# Mutating a nanobody against a ribbon-helix-helix protein

The target was a ribbon-helix-helix domain-containing protein from Alphaproteobacteria.

Target sequence: MALVKQGVASLYHPPVKRSVEIAGHKTSISLEPLFWEMLRATAEAEALPINALVARIDAERIASPTPPGLASAIRLWLVARVGIGLAHDG

Starting nanobody, numbered sequentially: QVQLVESGGGLVQAGGSLRLSCAASGSSISNYAIGWYRQAPGKQRDFLAVILDNGSADYADSVKGRFTISRDNAKNTAYLQMNSLKVEDTAVYYCAAITVEGGLKAYWGQGTQVTVSS

Folding the sequences together gives this model.
């Protein structure tokens, strides 16, 4: 039985810590609920497990000249993707 | 559905400041994360800043320390305060309302031109 957190209205939505497996190792990531849902929706749209999408973002992060932390890289990747390719659905 | 209209753009000298507004109608911005983006001719639309429904904000490195995003849910409006403007900040600026309810969606304004002269 799962606790229903995502449907509860709140005045405060702090980052949520979750474990993600990258290359056989569990990594702890803290993201606000919006970013977790964006990540999940993107992974679903690309038919990938979430950990595979995170691993791709991590590989891109490490290759950059001044790598940000993984949580920051995920947030930036997600919001940049909104600007480039999401449908303009009204 | 939410509809957005940007305003506050214009011509400004380098080193100057502008405040952009993103006025929403048709829905409350309290239900969305609000983002600001910009696009120069021939380039991709670049992320600048996002403010979540809880007030948390993130910025692109290129504007961190110079730009501040804010929201006023009572006025159904989001803002981008732009200080220390540079010629390379010249672009059309767009706001977006971002939601995951019913799938990941973004609703865009029409844009407002910002031109920074040296």
């Amino acid at each position: 039985m799962a606790l229903v957190k995502q449907g509860v209205a709140s005045l405060y939505h702090p980052p949520v810590k979750r474990s993600v497996e990258i290359a056989g190792h569990k990594t702890s990531i803290s993201l606000e609920p919006l970013f977790w849902e964006m990540l999940r929706a993107t992974a679903e749209a690309e038919a990938l497990p979430i950990n595979a999408l995170v691993a791709r973002i991590d590989a891109e992060r490490i290759a950059s000249p001044t790598p940000p932390g993984l949580a920051s890289a995920i947030r930036l990747w997600l919001v940049a993707r909104v600007g480039i390719g999401l449908a303009h659905d009204g | 559905q939410v509809q957005l209209v940007e305003s506050g753009g214009g011509l400004v000298q380098a080193g100057g400041s502008l405040r952009l507004s993103c006025a929403a109608s048709g829905s409350s911005i309290s239900n969305y994360a609000i983002g600001w983006y910009r696009q120069a001719p021939g380039k991709q639309r670049d992320f600048l800043a996002v403010i979540l429904d809880n007030g948390s904000a993130d910025y692109a490195d290129s504007v961190k320390g110079r730009f501040t995003i804010s929201r006023d849910n009572a006025k159904n409006t989001a803002y981008l305060q732009m200080n220390s403007l540079k010629v390379e900040d010249t672009a059309v600026y767009y706001c977006a309302a971002i939601t995951v309810e019913g799938g990941l969606k973004a609703y865009w304004g029409q844009g407002t031109q910002v031109t920074v002269s040296s």

Every structure and effect on binding here is a computed best guess, and none was measured.

## K105R and A106N

Compared with the starting nanobody, the binder carrying K105R and A106N showed a predicted loss of affinity. In CDR3, Lys105 had grazed the target's Asp89, while arginine found no lasting partner. Asn106, like the alanine before it, only brushed the target's Val82, perhaps a poor neighbor for a polar amide. We kept the starting sequence.

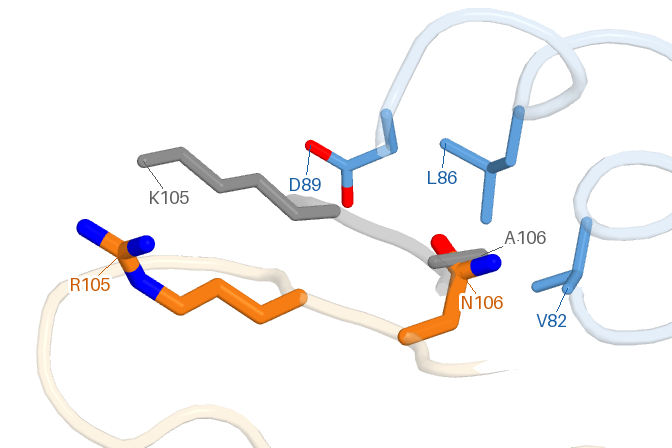
A106N and K105R near the target's Val82, Leu86 and Asp89, with old side chains gray, new ones orange and target residues blue. Throughout, dashed lines are the polar contacts of just the one model drawn; only those that persist from model to model count as bonds in the text.

## N54K and Y107H

The N54K and Y107H variant, modelled against the target, lost affinity. Asn54 in CDR2 had hydrogen-bonded to the backbone of the target's His13, and lysine traded that for contact with neighboring Tyr12. Binder position 107 stayed out of the interface either way, so the lost bond was one possible cause.

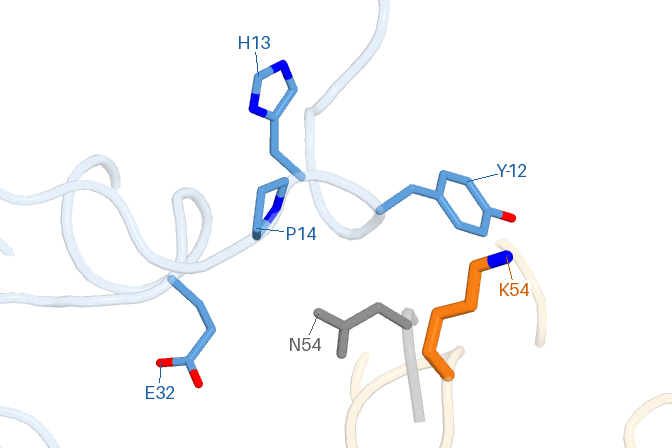
N54K beside the target's Tyr12, His13 and Glu32.

## E101I and L104Y

If E101I and L104Y were made, binding would be expected to improve. In CDR3, Glu101 had lacked a stable partner, whereas isoleucine reached the target's Leu11. Tyr104 kept leucine's contact with the target's Met38, exchanged Leu86 for Ala41 and Ala87, and formed a backbone hydrogen bond with His88. Added hydrophobic burial plausibly helped, even though the binder's Asn54 lost its hydrogen bond. This design became the current lead.

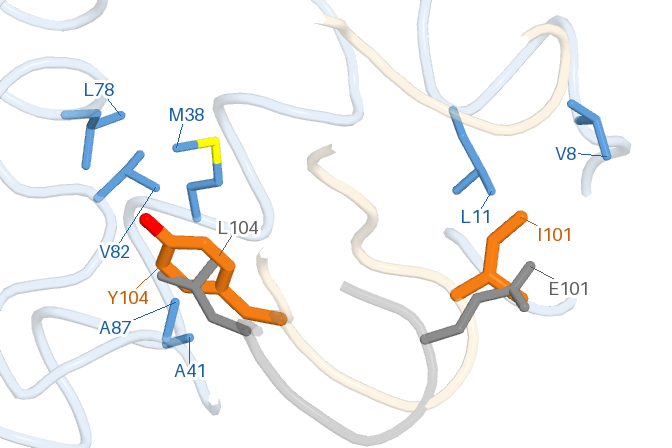
L104Y and E101I with the target's Leu11, Met38, Ala41 and Ala87.

## Y32L and L52F

The way I read the prediction, Y32L with L52F was a large loss for binding. Tyr32 in CDR1 had skimmed the target's Tyr12, and Leu52 in CDR2 had rested against its Glu32 and Phe35. A rigid ring may have been too bulky there, but the variant could not be placed reliably, so that remained a guess.

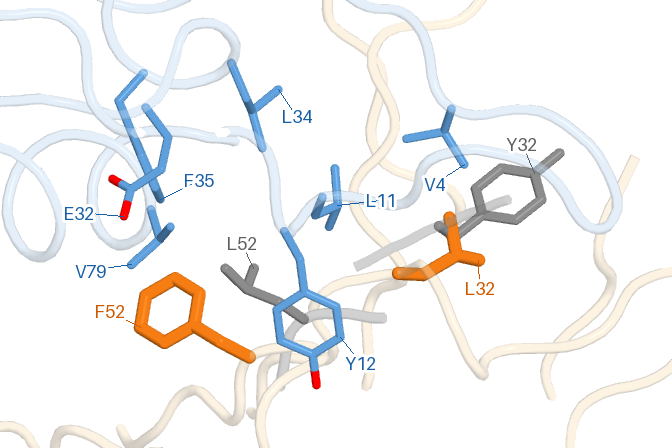
L52F and Y32L near the target's Tyr12, Glu32 and Phe35.

## D53V and I101Y

Relative to the current lead, the binder carrying D53V and I101Y showed a steep drop in predicted affinity. Its Asp53 had lain against the target's Tyr12, and its Ile101 against Leu11. No trustworthy complex emerged, so I could not say whether removing the charge or enlarging the side chain mattered more.

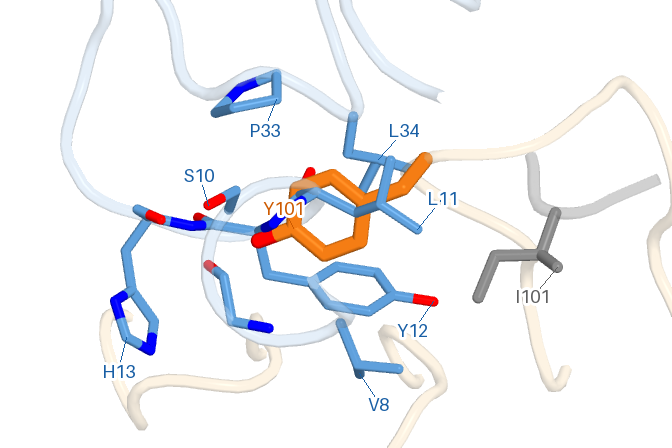
I101Y, overlaid on the earlier design's pose, near the target's Leu11 and Tyr12.

## D58I and A106V

For the D58I and A106V variant, the computed result was a gain in affinity. Asp58 in CDR2 had originally formed a salt bridge with the target's Arg75, but by now hardly reached it. Isoleucine nestled against Phe35, Arg75 and Leu76 of the target's helices, suggesting that this patch suited a hydrocarbon.

The binder's Val106 gave up alanine's backbone hydrogen bond with the target's His88 and settled onto Val82. Framework residues Tyr37 and Arg45 also regained contact with the target's Gly83. We carried both mutations forward.

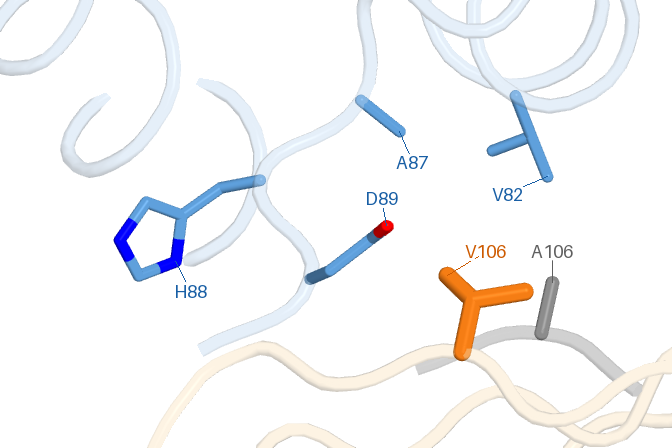
A106V beside the target's Val82, Ala87 and His88.

## L52I and A57T

Were L52I and A57T introduced, the model suggested, binding would strengthen. The binder's Leu52 had been touching the target's Phe35, and isoleucine extended that to Glu32 and Leu34. Its neighbor in CDR2, position 57, made no persistent contact as alanine or threonine. I suspected that branching nearer the backbone gave isoleucine a better fit, though the mutations were never separated. The pair joined the current lead.

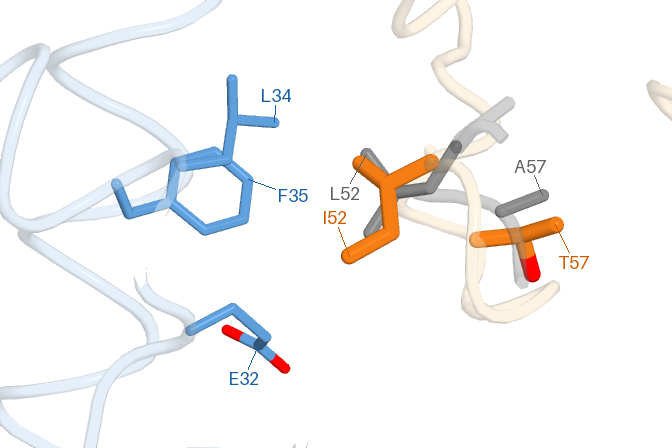
L52I and A57T with the target's Glu32, Leu34 and Phe35.

## I52K and D53T

To my eye, I52K with D53T was a major predicted setback for binding. The binder's Asp53 had only grazed the target's His13, but Ile52 had sat against Glu32, Leu34 and Phe35. Lysine might have paired with that glutamate, yet it would also bring charge to two hydrophobic residues. With no dependable model of the complex, this explanation stayed tentative.

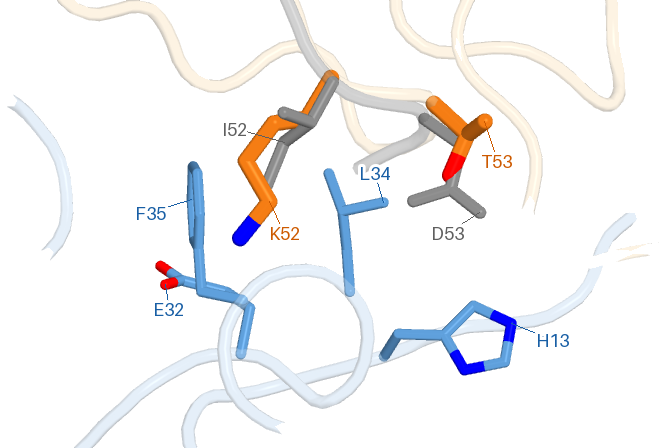
I52K and D53T, overlaid on the earlier design's pose, near the target's His13, Glu32, Leu34 and Phe35.

## I98T and Y104L

Next to the current lead, the binder with I98T and Y104L showed a large predicted loss of affinity. Ile98 in CDR3 had pressed against the target's Met38 and Val82, which the smaller, polar threonine scarcely reached. Returning binder position 104 to leucine preserved contact with the target's Ala41 but not Met38. Both mutations thus withdrew from the same methionine, a likely source of the loss.

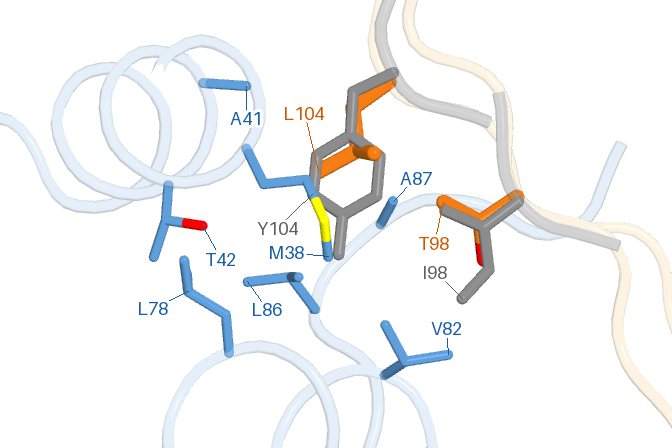
Y104L and I98T around the target's Met38, Ala41 and Val82.

## I52F and V106I

The I52F and V106I variant came out with far lower computed affinity. The binder's Phe52 kept the target's Leu34 and Phe35 but lost Glu32, while Ile106 added Leu86 to Val82. The nanobody also moved, separating its Tyr37, Gln44 and Ile58 from the target's Gly83, Ile84 and Arg75, respectively. I inferred that extra bulk had disturbed the wider fit.

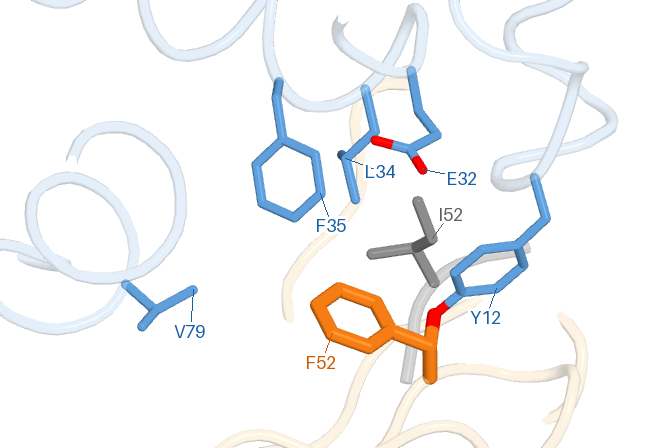
I52F beside the target's Glu32, Leu34 and Phe35.

## A33V and V100L

If A33V and V100L were made, predicted binding would be badly compromised. Val33 in CDR1 firmed up alanine's faint contact with the target's Leu34. Leu100 in CDR3 kept valine's partners on the target, Leu34 and Glu37, and added Leu11. However, the binder's Ile52 lost the target's Leu34, and its Ile98 lost Met38. The larger side chains may have crowded their neighbors off the helix.

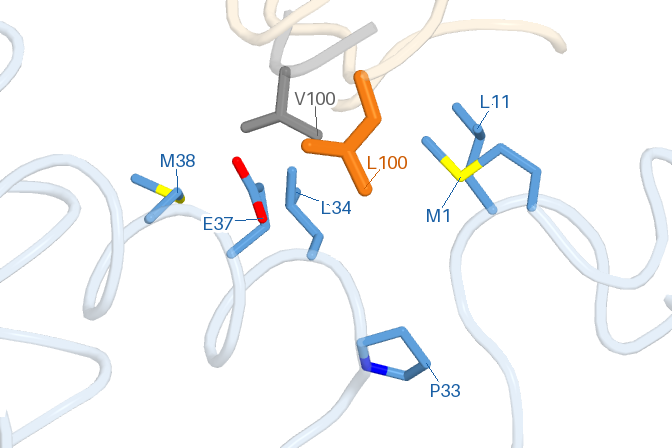
V100L with the target's Leu11, Leu34, Glu37 and Met38.

## I58F and I98L

As I saw it, I58F with I98L was a heavy loss for modelled binding. The binder's Phe58 still met the target's Phe35 and Arg75, but no longer Leu76. Its Leu98 held the target's Val82 and let go of Met38. Both replacements were hydrophobic, so shape seemed to matter beyond greasiness alone.

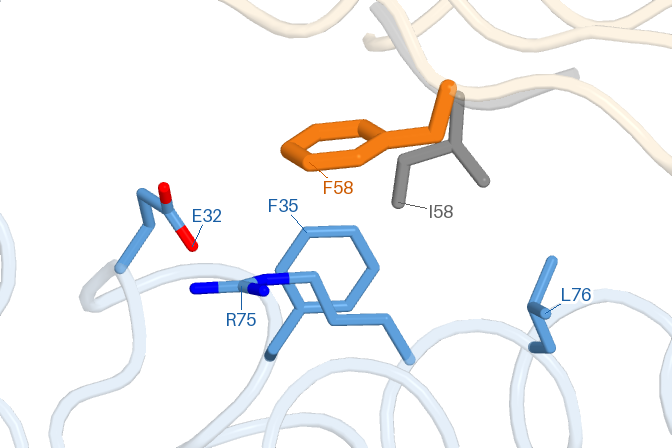
I58F near the target's Phe35, Arg75 and Leu76.

## S56T and Y104R

Against the current lead, the binder carrying S56T and Y104R showed a sharp fall in predicted affinity. Ser56 in CDR2 had been at the fringe of the target's Glu32, while the binder's Tyr104 had covered Met38 and Ala41. A charged arginine would presumably suit that nonpolar surface poorly, but the binding arrangement was too uncertain to confirm this.

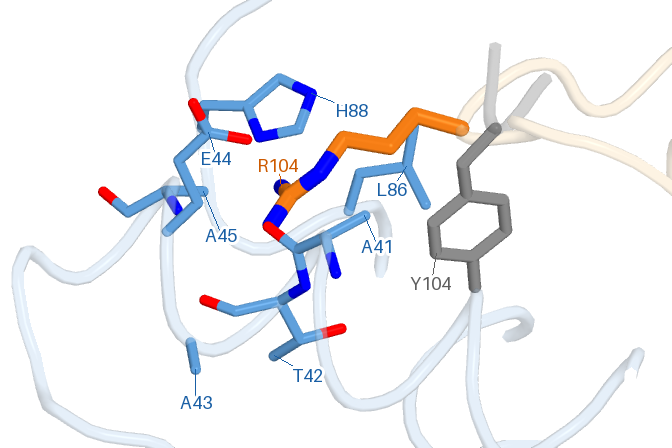
Y104R, overlaid on the earlier design's pose, near the target's Ala41, Thr42 and Glu44.

## Y59R and I98F

Variant Y59R with I98F, modelled on the target, gave a loss in affinity. Tyr59 in CDR2 had brushed the target's Leu76, and arginine found no regular partner. The binder's Phe98 retained the target's Met38 and Val82 and gained Leu34. But the nanobody repositioned, taking its Ile52 off that same leucine and its Trp108 off the target's Gly83. The ring apparently gained ground at the expense of other residues.

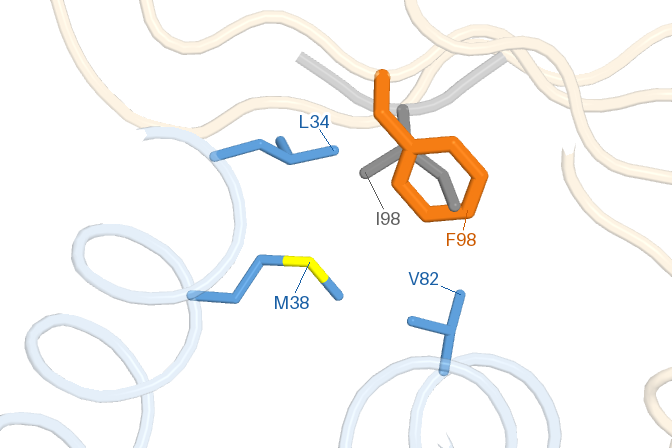
I98F among the target's Leu34, Met38 and Val82.

## N54Y and V100W

With N54Y and V100W in place, binding would be expected to weaken. The binder's Asn54 had recovered its hydrogen bond to the target's His13 backbone, and tyrosine swapped it for contact with Tyr12. Trp100 spread beyond the target's Leu34 and Glu37 to His13 and Pro33, and the binder's Tyr104 gained a hydrogen bond with Glu37. Yet, as in the V100L design, Ile52 and Ile98 lost the target's Leu34 and Met38, again suggesting crowding.

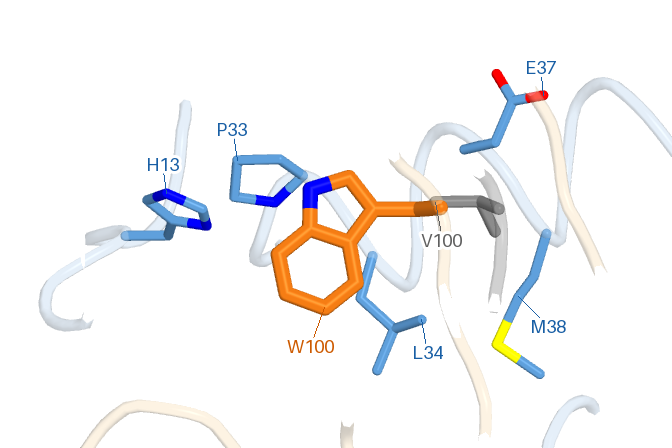
V100W with the target's His13, Pro33, Leu34 and Glu37.

## V100T and V106F

My reading was that V100T with V106F was a large predicted loss for binding. The binder's Thr100 kept the target's Glu37 but lost Leu34, plausibly because a hydroxyl had replaced a methyl group. Its Phe106 touched the target's Val82, just as valine had, so the ring added bulk without a new partner.

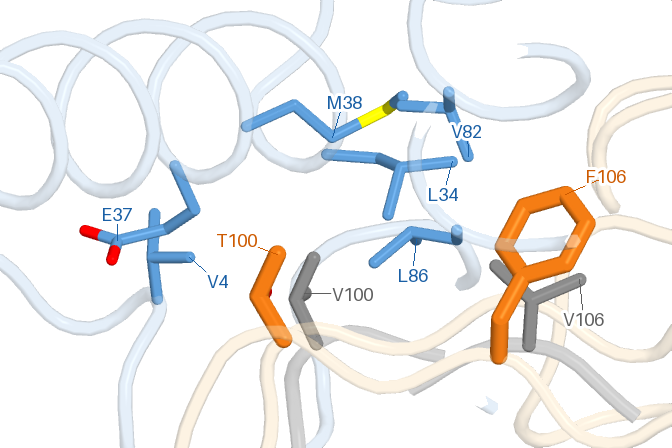
V106F and V100T near the target's Leu34, Glu37 and Val82.

## What the predictions favored

The best design overall combined L52I, A57T, D58I, E101I, L104Y and A106V. It was predicted to bind far better than the starting nanobody, with a confidently modelled interface.

Final sequence: QVQLVESGGGLVQAGGSLRLSCAASGSSISNYAIGWYRQAPGKQRDFLAVIIDNGSTIYADSVKGRFTISRDNAKNTAYLQMNSLKVEDTAVYYCAAITVIGGYKVYWGQGTQVTVSS

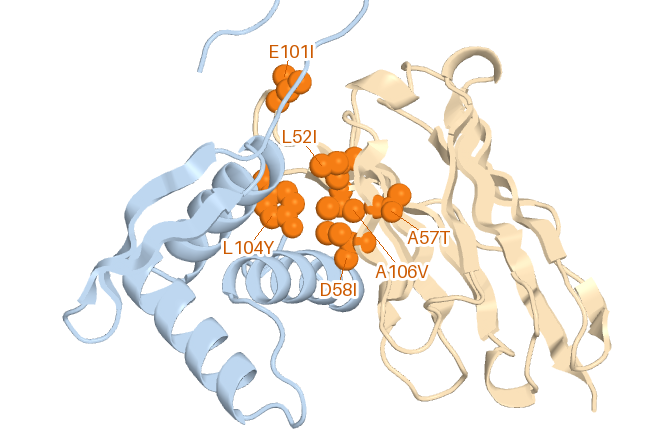
The final complex, with the target pale blue, the binder pale orange and side chains that differ from the start shown as orange spheres.

Because mutations came in pairs, these preferences are inferences. The predictions favored close hydrophobic coverage of the target's helices. In CDR2, that meant Ile52 against the target's Leu34 and Phe35, and Ile58 against Phe35, Arg75 and Leu76. In CDR3, it meant Ile98 across the target's Met38 and Val82, Val100 on Leu34 and Glu37, aromatic Tyr104 over Met38 and Ala41, and compact Val106 on Val82.

The unchanged framework residues Tyr37, Gln44, Arg45, Phe47 and Trp108 covered the target from Val79 to Ile84. The binder's Tyr37 and Asn54 supplied hydrogen bonds to the target backbone at Val79 and His13.

The predictions disfavored designs with charge at binder positions 52 or 104, polar side chains at 98, 100 or 106, or larger ones at 52, 54, 58, 98, 100 or 106. Above all, they favored side chains that filled their own space and left their neighbors' contacts intact.